# A nanobody against a bacterial MmcQ/YjbR family DNA-binding protein

The target was a bacterial MmcQ/YjbR family DNA-binding protein: MTPAAFRKLALSHHETEERQHMNHPDFRVAGKIFATLGYPDKTRGMVKLSPEDQHYFSKDYPDIFIPVKGAWGRRGATSVQLKAAKKEVLAKAIAAAWRNVAPRRLVQPKNST

The starting nanobody, numbered sequentially rather than by an antibody scheme, was: QVQLQESGGGLVQPGGSLRLSCAASGFTISGYTLGWFRQAPGKEREFVAASDSDGIYTNYADSVKGRFTISTDNAKNTVYLQMNSLNSGDTAVYYCAASDQRYAYLTEPEDYDYWGQGTQVTVSS

Predicted complex (target, then binder):
């Protein structure tokens, strides 16, 4: 997947806005970052997953989703290898990140447990 | 209650060094983004440096790269700013800040949730 495709997927979510600083886009819901592009380089993105979701994605897709180092990674920050990521998997990871960060008023428990 | 308290400011000669400390209480710095900002009289608060709590992911303003080093001590719940080769342009009130957002490019003041009261650094010229 390309950075443009990642960007499109991130911006498809309710109340999502893009900001940029130092040529590094970030994607926010209610002012809080759930995804970024271009860190540490232009081949990668990042998604802020719950530790549970991070385990799932990193276990099932270890060539795509790699926990970042240190305490950020232990709290769910997950690197995304863009070239290896397919649309369906990336869309699921971005949606999981958005749900992890979004205010409860935006995350409605319809058809989920 | 969450508090950040800076210390270590003072008067220093050009070319000198100073180390600022920021002690956190009411939360653990582990997993936060820790930042330093500064404000000279009549200017806006500007970004200086940011780091994760483990020192793995750091970012610096261009004006301080190679002269300033941000660091942390998780056991002391403290973040530091080592300032070397100081010049008159570094004279400002320095503020410590923290955010629960996990990203080193948090360079805007509104990205940070917790702020210290500031410590004055004066470089005599």
């Amino acid at each position: 997947m390309t950075p443009a495709a990642f960007r499109k997927l991130a911006l498809s979510h309710h109340e999502t806005e893009e900001r940029q600083h130092m040529n590094h886009p970030d994607f926010r819901v209610a002012g809080k970052i759930f995804a970024t592009l271009g860190y540490p380089d232009k081949t990668r993105g990042m998604v802020k997953l719950s530790p549970e979701d991070q385990h799932y994605f990193s276990k099932d897709y270890p060539d795509i989703f790699i926990p970042v180092k240190g305490a950020w990674g232990r709290r769910g920050a997950t690197s995304v290898q863009l070239k290896a990521a397919k649309k369906e998997v990336l869309a699921k990871a971005i949606a999981a990140a958005w749900r992890n960060v979004a205010p409860r008023r935006l995350v409605q428990p319809k058809n989920s447990t | 209650q969450v508090q950040l308290q800076e210390s270590g400011g003072g008067l220093v000669q050009p070319g000198g060094s100073l180390r600022l400390s920021c002690a956190a209480s009411g939360f653990t710095i582990s997993g936060y983004t820790l930042g330093w900002f500064r404000q000279a009289p009549g200017k806006e608060r500007e970004f200086v440096a940011a780091s994760d709590s483990d020192g793995i992911y750091t970012n610096y303003a261009d004006s301080v790269k190679g002269r300033f080093t941000i660091s942390t001590d998780n056991a002391k719940n403290t973040v530091y700013l080592q300032m070397n080769s100081l010049n008159s342009g570094d004279t400002a009130v320095y503020y410590c800040a923290a955010s629960d957002q996990r990203y080193a490019y948090l360079t805007e003041p509104e990205d940070y949730d917790y702020w210290g009261q500031g410590t004055q650094v004066t470089v005599s010229s």

All structures and binding outcomes described here were computed, not measured in experiments.

## CDR3 and CDR2 contacts

The first mutant, D111K in CDR3, caused a large fall in predicted affinity. In the starting design, D111 formed salt bridges with target R19 and R28, whereas the mutant could not be placed on the target with confidence. Lysine probably turned the attraction to those arginines into repulsion.

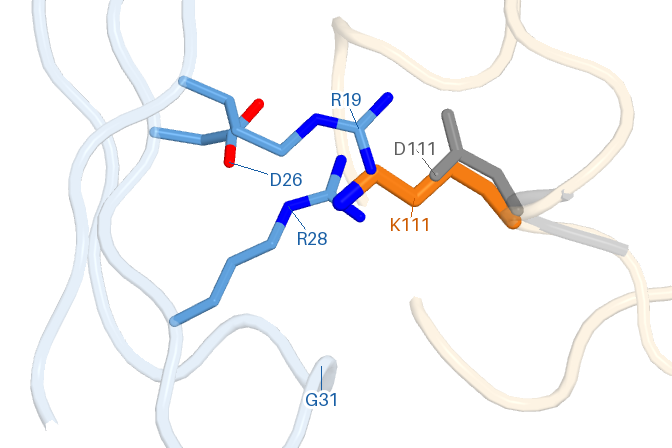
D111K laid onto the parent's pose near target R19, D26 and R28, with the old side chain gray, the new one orange and target residues blue. These views use one predicted model apiece and draw its polar contacts as dashes; the text counts only contacts that most of the models share.

Predicted affinity also fell steeply with D52E/D100S, and again no reliable pose emerged. In the parent, the best design so far, D52 of CDR2 lay against target W72, while D100 of CDR3 had no persistent target contact. The longer glutamate may have fitted poorly beside the tryptophan, but the two substitutions could not be judged separately.

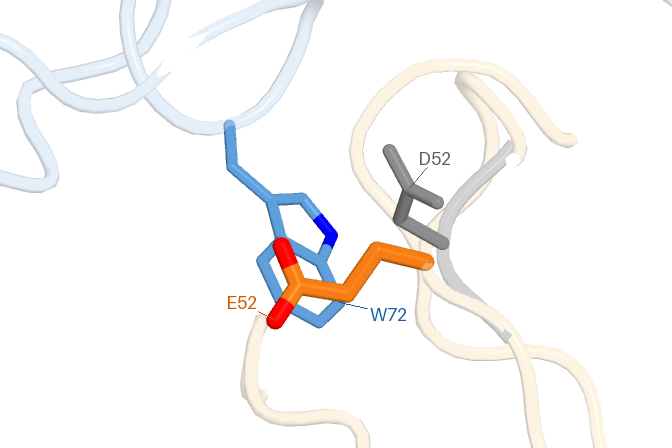
D52E laid onto the parent's pose beside target W72.

T107V, in CDR3, left predicted affinity about where it was. The threonine had hydrogen-bonded to target H21 and touched M22; the similarly shaped valine simply rested against H21. The hydroxyl appeared dispensable, but removing it brought no advantage, and the parent was kept.

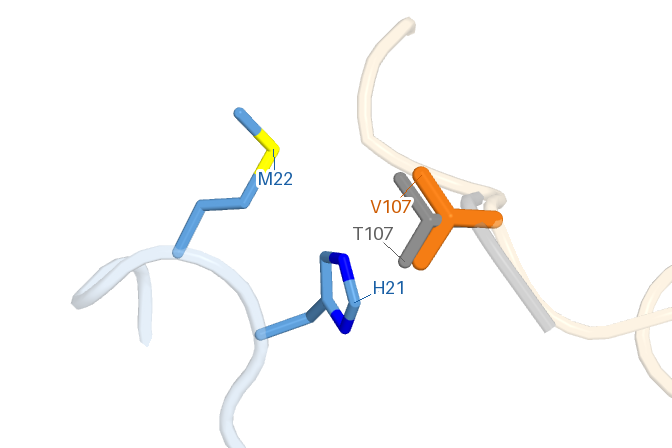
T107V beside target H21 and M22.

With D54S in CDR2, predicted affinity dropped sharply. The aspartate had accepted a hydrogen bond from the backbone of target A71, and the serine mutant had no dependable pose. Serine can also hydrogen-bond, but it is shorter and uncharged, and may have been a poor replacement for a carboxylate at this spot.

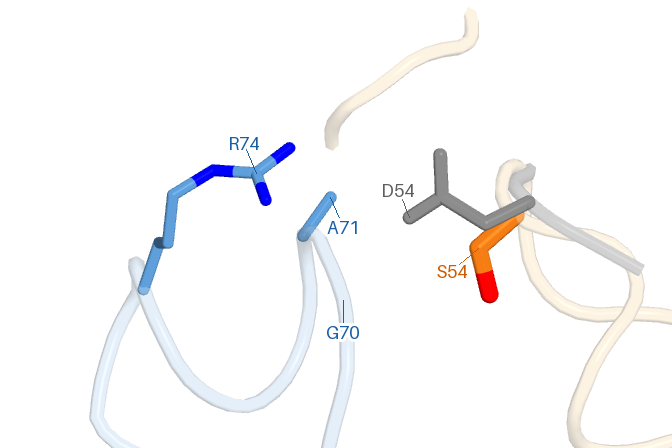
D54S laid onto the parent's pose near target G70, A71 and R74.

## Around target W72 and R75

R102F, in CDR3, raised predicted affinity. The arginine had lain against target W72 and R75, with its positive charge close to those of K48 and R75. Phenylalanine kept the W72 and R75 contacts and added packing with K48 and A77. It probably relieved repulsion while offering a nonpolar surface to the tryptophan and to the hydrocarbon stems of the basic residues. This mutant became the parent.

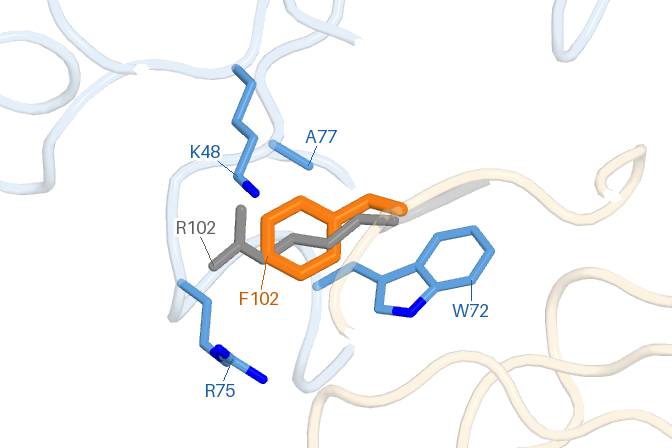
R102F among target K48, W72, R75 and A77.

Predicted affinity fell with G31L in CDR1. The glycine backbone had hydrogen-bonded to target R75, whereas leucine only leaned against it. Binder Y32 also lost its backbone hydrogen bond to W72, and binder F102 lost touch with A77, although binder Y57 gained contact with V68 and K69. A bulky side chain may have prevented the close approach of the CDR1 backbone.

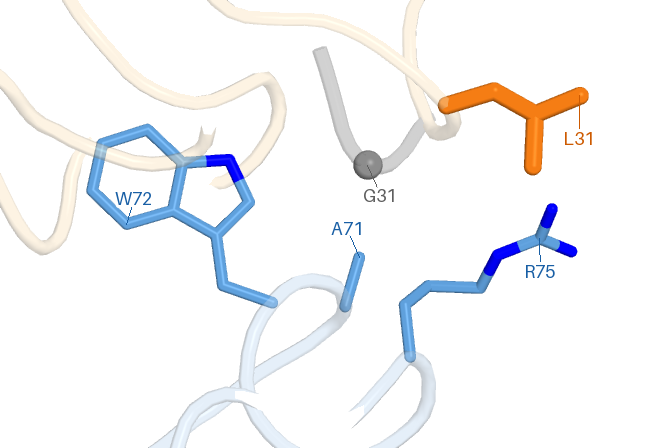
G31L near target A71, W72 and R75.

The neighboring substitution S30D made no appreciable difference to predicted affinity. Serine had only grazed target A71, R74 and R75; aspartate formed a salt bridge with R74 and a backbone hydrogen bond to R75. However, the backbone bonds from binder G31 to R75 and binder Y32 to W72 disappeared. Gains and losses seemed to cancel, and S30 stayed.

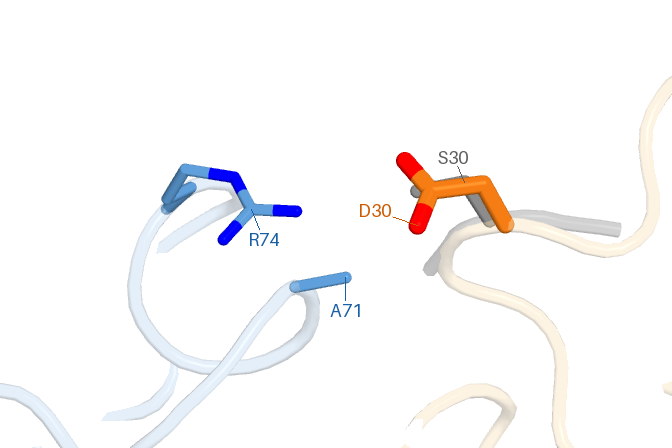
S30D near target A71 and R74.

## The surface around target Y39

Y57F, in CDR2, also held predicted affinity roughly level and was not adopted. Tyrosine had contacted target Y39 and W72 and hydrogen-bonded to the backbone of K69. Phenylalanine gave up that bond but kept both aromatic neighbors and reached V68, suggesting that the ring could serve without its hydroxyl.

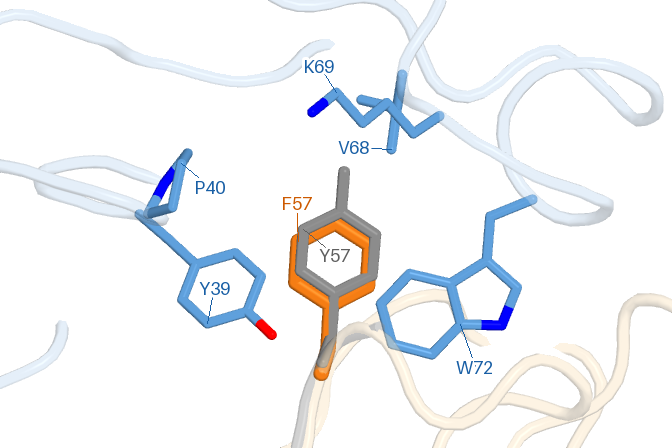
Y57F among target Y39, V68, K69 and W72.

Y105K, in CDR3, lowered predicted affinity. The tyrosine had sat against target M22, H24 and Y39. Lysine retained H24 and Y39 and made a backbone hydrogen bond to H21, but the M22 contact went, as did the bond from binder Y57 to the K69 backbone. A flexible, charged chain probably filled this site less well than a flat ring.

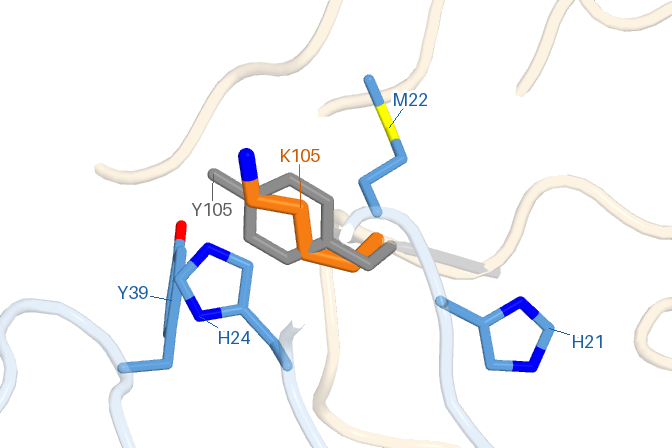
Y105K among target H21, M22, H24 and Y39.

## Acidic residues of CDR2 and CDR3

For D54H/E110D, predicted affinity declined. Histidine lost the aspartate's hydrogen bond to the target A71 backbone and only brushed A71 and R74. In CDR3, E110 had just reached target R19 in this parent, and the shorter aspartate had no lasting contact. Binder Y57 gained contact with V68. The lost bond at 54 was a plausible cause, in line with D54S, though E110D may have contributed.

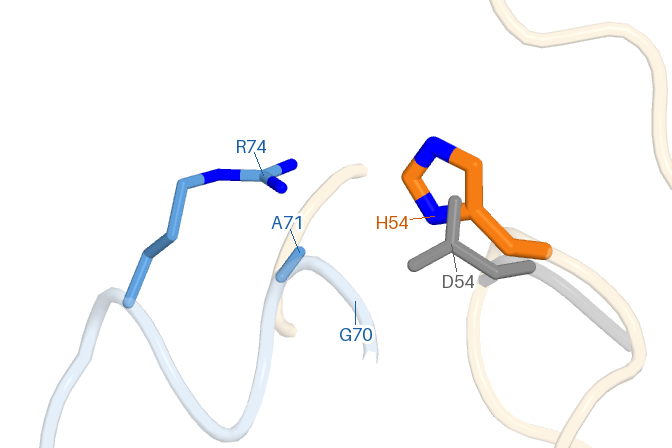
D54H near target G70, A71 and R74.

D111L brought a fall in predicted affinity too. The parent's salt bridge with target R28 became a simple packing contact. Binder E108 picked up salt bridges with R19 and R28 and a hydrogen bond to H21, apparently without making up the loss. Together with D111K, this suggested that position 111 benefited from a negative charge, beyond merely avoiding a positive one.

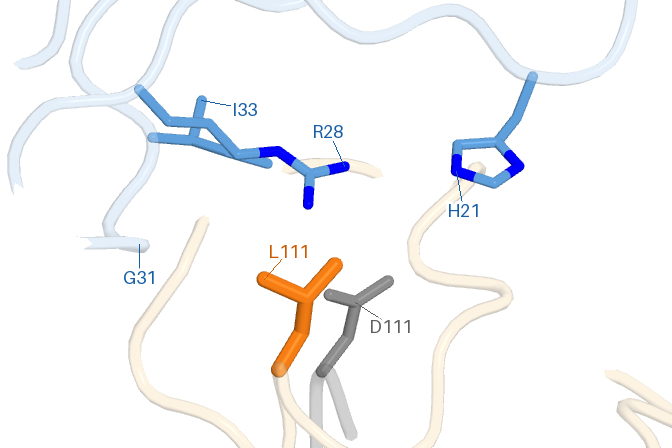
D111L near target H21, R28 and I33.

## The middle of CDR3 and its neighbors

With F102M/Y105F, predicted affinity rose. Methionine kept the phenylalanine's contacts with target K48, W72, R75 and A77 and added a backbone hydrogen bond to K48, while F105 met M22, H24 and Y39 as the tyrosine had. Elsewhere, binder G31 and D100 gained backbone hydrogen bonds to W72 and R75, respectively. Binder Y57 reached V68, and binder Y103 lost contact with Y39.

A more flexible nonpolar residue at 102 may have let the loops settle more closely, but neither substitution was tested alone, so the credit belonged to the pair. Both were carried into the new parent.

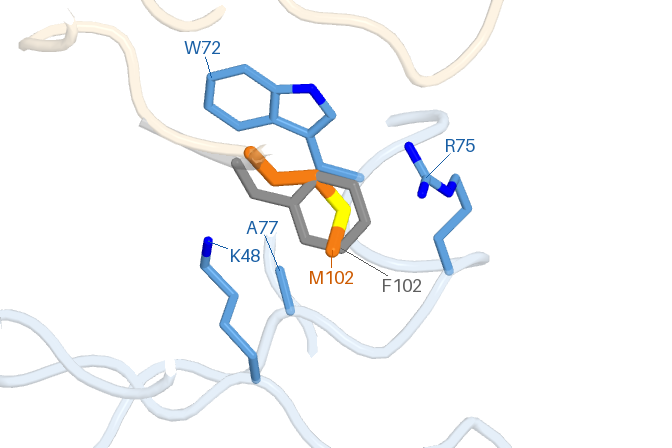
F102M among target K48, W72, R75 and A77.

D111R sent predicted affinity far below the parent's. Arginine found a salt bridge with target D26, but it lay against R28, placing like charges together where aspartate had made a salt bridge. Binder E110 and D113 lost their bridges to R19 and K32, respectively, although binder D100 gained one to K32 and binder N59 touched M22. As with lysine, a positive charge seemed ill suited to this mostly basic patch.

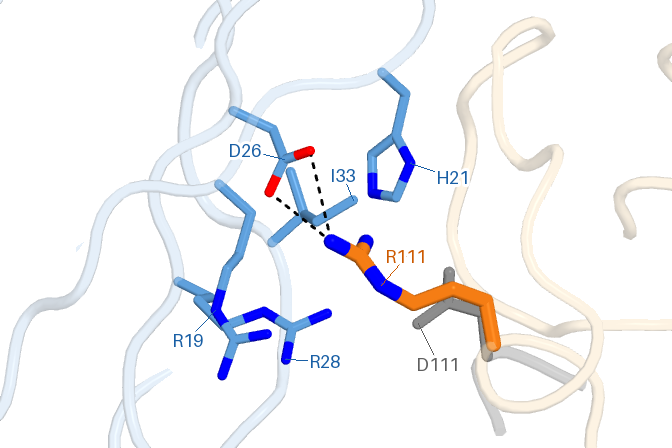
D111R near target R19, D26 and R28.

Predicted affinity went down with F105W. Tryptophan retained the contacts with target M22, H24 and Y39 and even added a hydrogen bond to H24, so the contacts did not explain the fall. Perhaps the larger ring system fitted less comfortably than the single ring of phenylalanine or tyrosine.

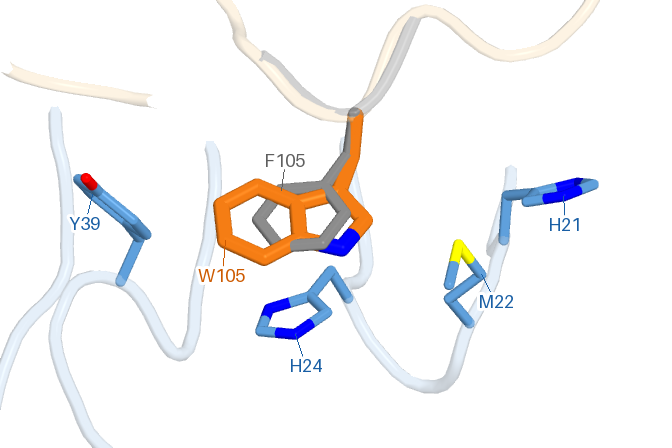
F105W among target H21, M22, H24 and Y39.

## The flanks of target W72

D52A produced a steep fall in predicted affinity. Alanine still touched target W72, as aspartate had, and binder N59 gained contact with M22, leaving no obvious explanation at the interface. The aspartate may have helped hold CDR2 in shape. A need for both its length and its carboxylate would also fit the earlier result with D52E/D100S.

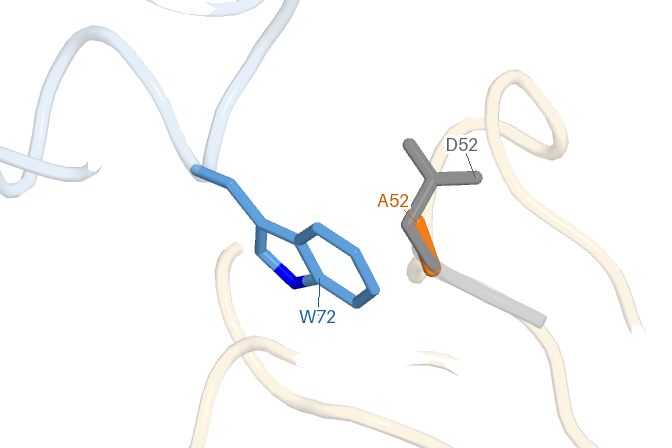
D52A beside target W72.

A104Q, in CDR3, increased predicted affinity. Alanine had made only glancing contact with target W72, and glutamine was similarly loose against W72 and Y39, while binder N59 came into contact with M22. The longer side chain may have filled a little spare room, but these small changes did not clearly account for the rise. The mutant became the parent.

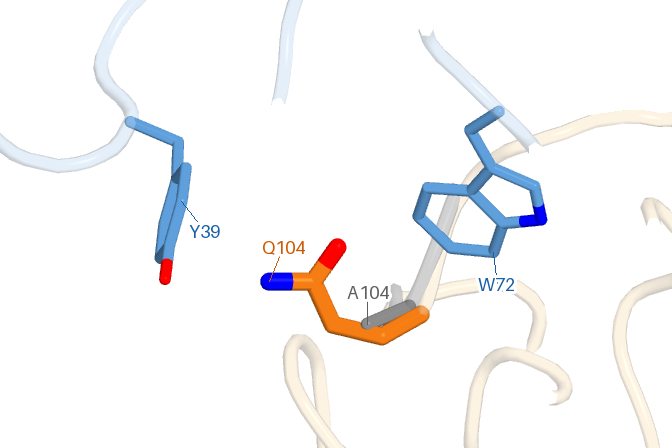
A104Q near target Y39 and W72.

Predicted affinity was essentially unchanged by Y32E in CDR1. Glutamate preserved the backbone hydrogen bond to target W72 and added a salt bridge with R75. As with S30D, pairing an acid with an arginine on this helix brought no net benefit, perhaps because the charges gave up favorable interactions with water. Y32 was retained.

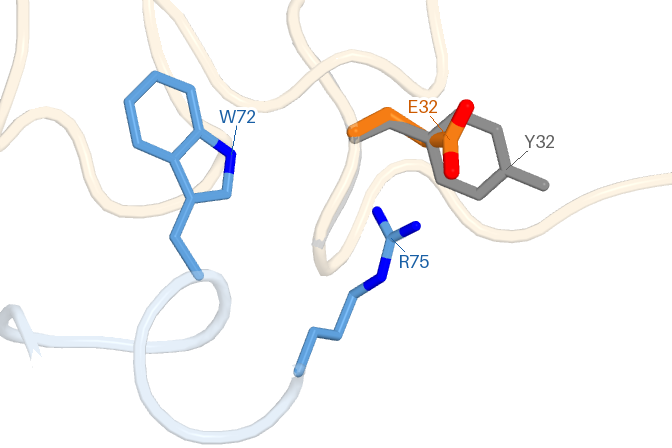
Y32E near target W72 and R75.

## CDR2 at target A71

D54N reduced predicted affinity. Asparagine kept the hydrogen bond to the target A71 backbone, although binder G31 lost its backbone bond to W72. Since the two side chains are nearly the same shape, the result pointed to the charge. A carboxylate is the stronger hydrogen-bond acceptor and would suit the start of a helix, with target R74 nearby.

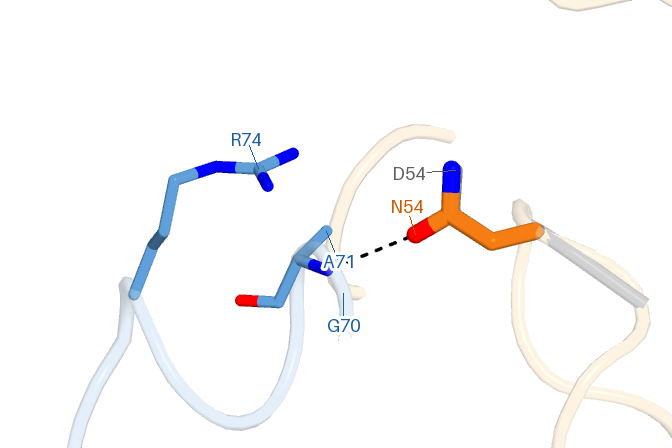
D54N near target G70, A71 and R74.

With D54F, the fall in predicted affinity was large. The ring rested against target A71 in place of the hydrogen bond, and binder G31 again lost its bond to W72; binder Q104 made fuller contact with Y39. Nonpolar bulk seemed a poor replacement for a small, charged acceptor, consistent with the other substitutions at 54.

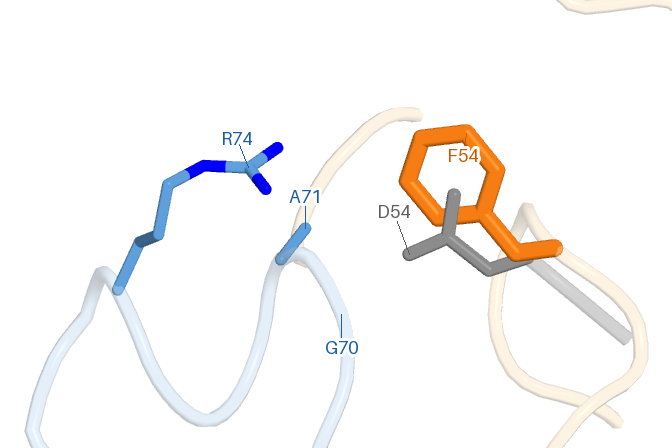
D54F near target G70, A71 and R74.

## What the target wants from a binder

The best design overall carried R102M/A104Q/Y105F relative to the start. Its predicted affinity was far higher than the starting design's, and its interface was modelled with confidence.

Its sequence was: QVQLQESGGGLVQPGGSLRLSCAASGFTISGYTLGWFRQAPGKEREFVAASDSDGIYTNYADSVKGRFTISTDNAKNTVYLQMNSLNSGDTAVYYCAASDQMYQFLTEPEDYDYWGQGTQVTVSS

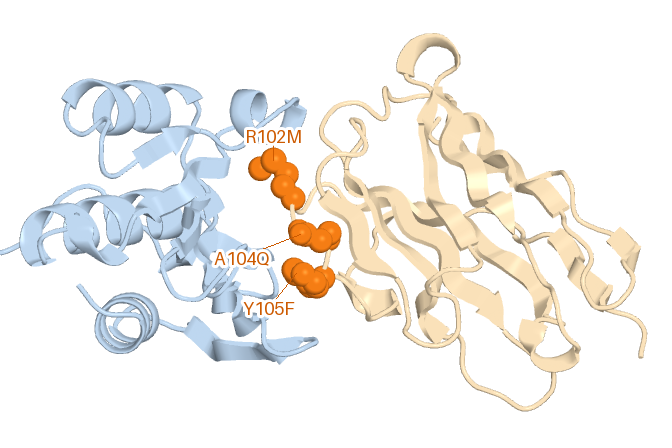
The whole final complex, with the target pale blue, the binder pale orange and the side chains that differ from the start as orange spheres.

The predictions favored a nonpolar side chain at binder 102, against target K48, W72, R75 and A77, and a single aromatic ring at 105, against M22, H24 and Y39. Methionine and phenylalanine were the best pairing tried, with glutamine preferred to alanine at 104. Binder Y103 also contacted target H24, D26, I33 and T36, though it was never varied.

Around this core, the predictions favored keeping the binder's aspartates at 52 beside target W72, at 54 on the A71 backbone, and at 111 facing R19 and R28. Glycine at binder 31 suited the backbone contacts of CDR1 with W72 and R75. The hydroxyls of binder Y57 and T107 were optional, and extra acids at 30 or 32 gave no predicted gain.

The things to avoid, by these predictions, were positive charge at binder 102, 105 or 111, leucine at 31, tryptophan at 105, and loss of any of those aspartates. A new salt bridge or hydrogen bond was not enough by itself; the favored designs matched the charge and shape of each site while preserving the backbone contacts around it.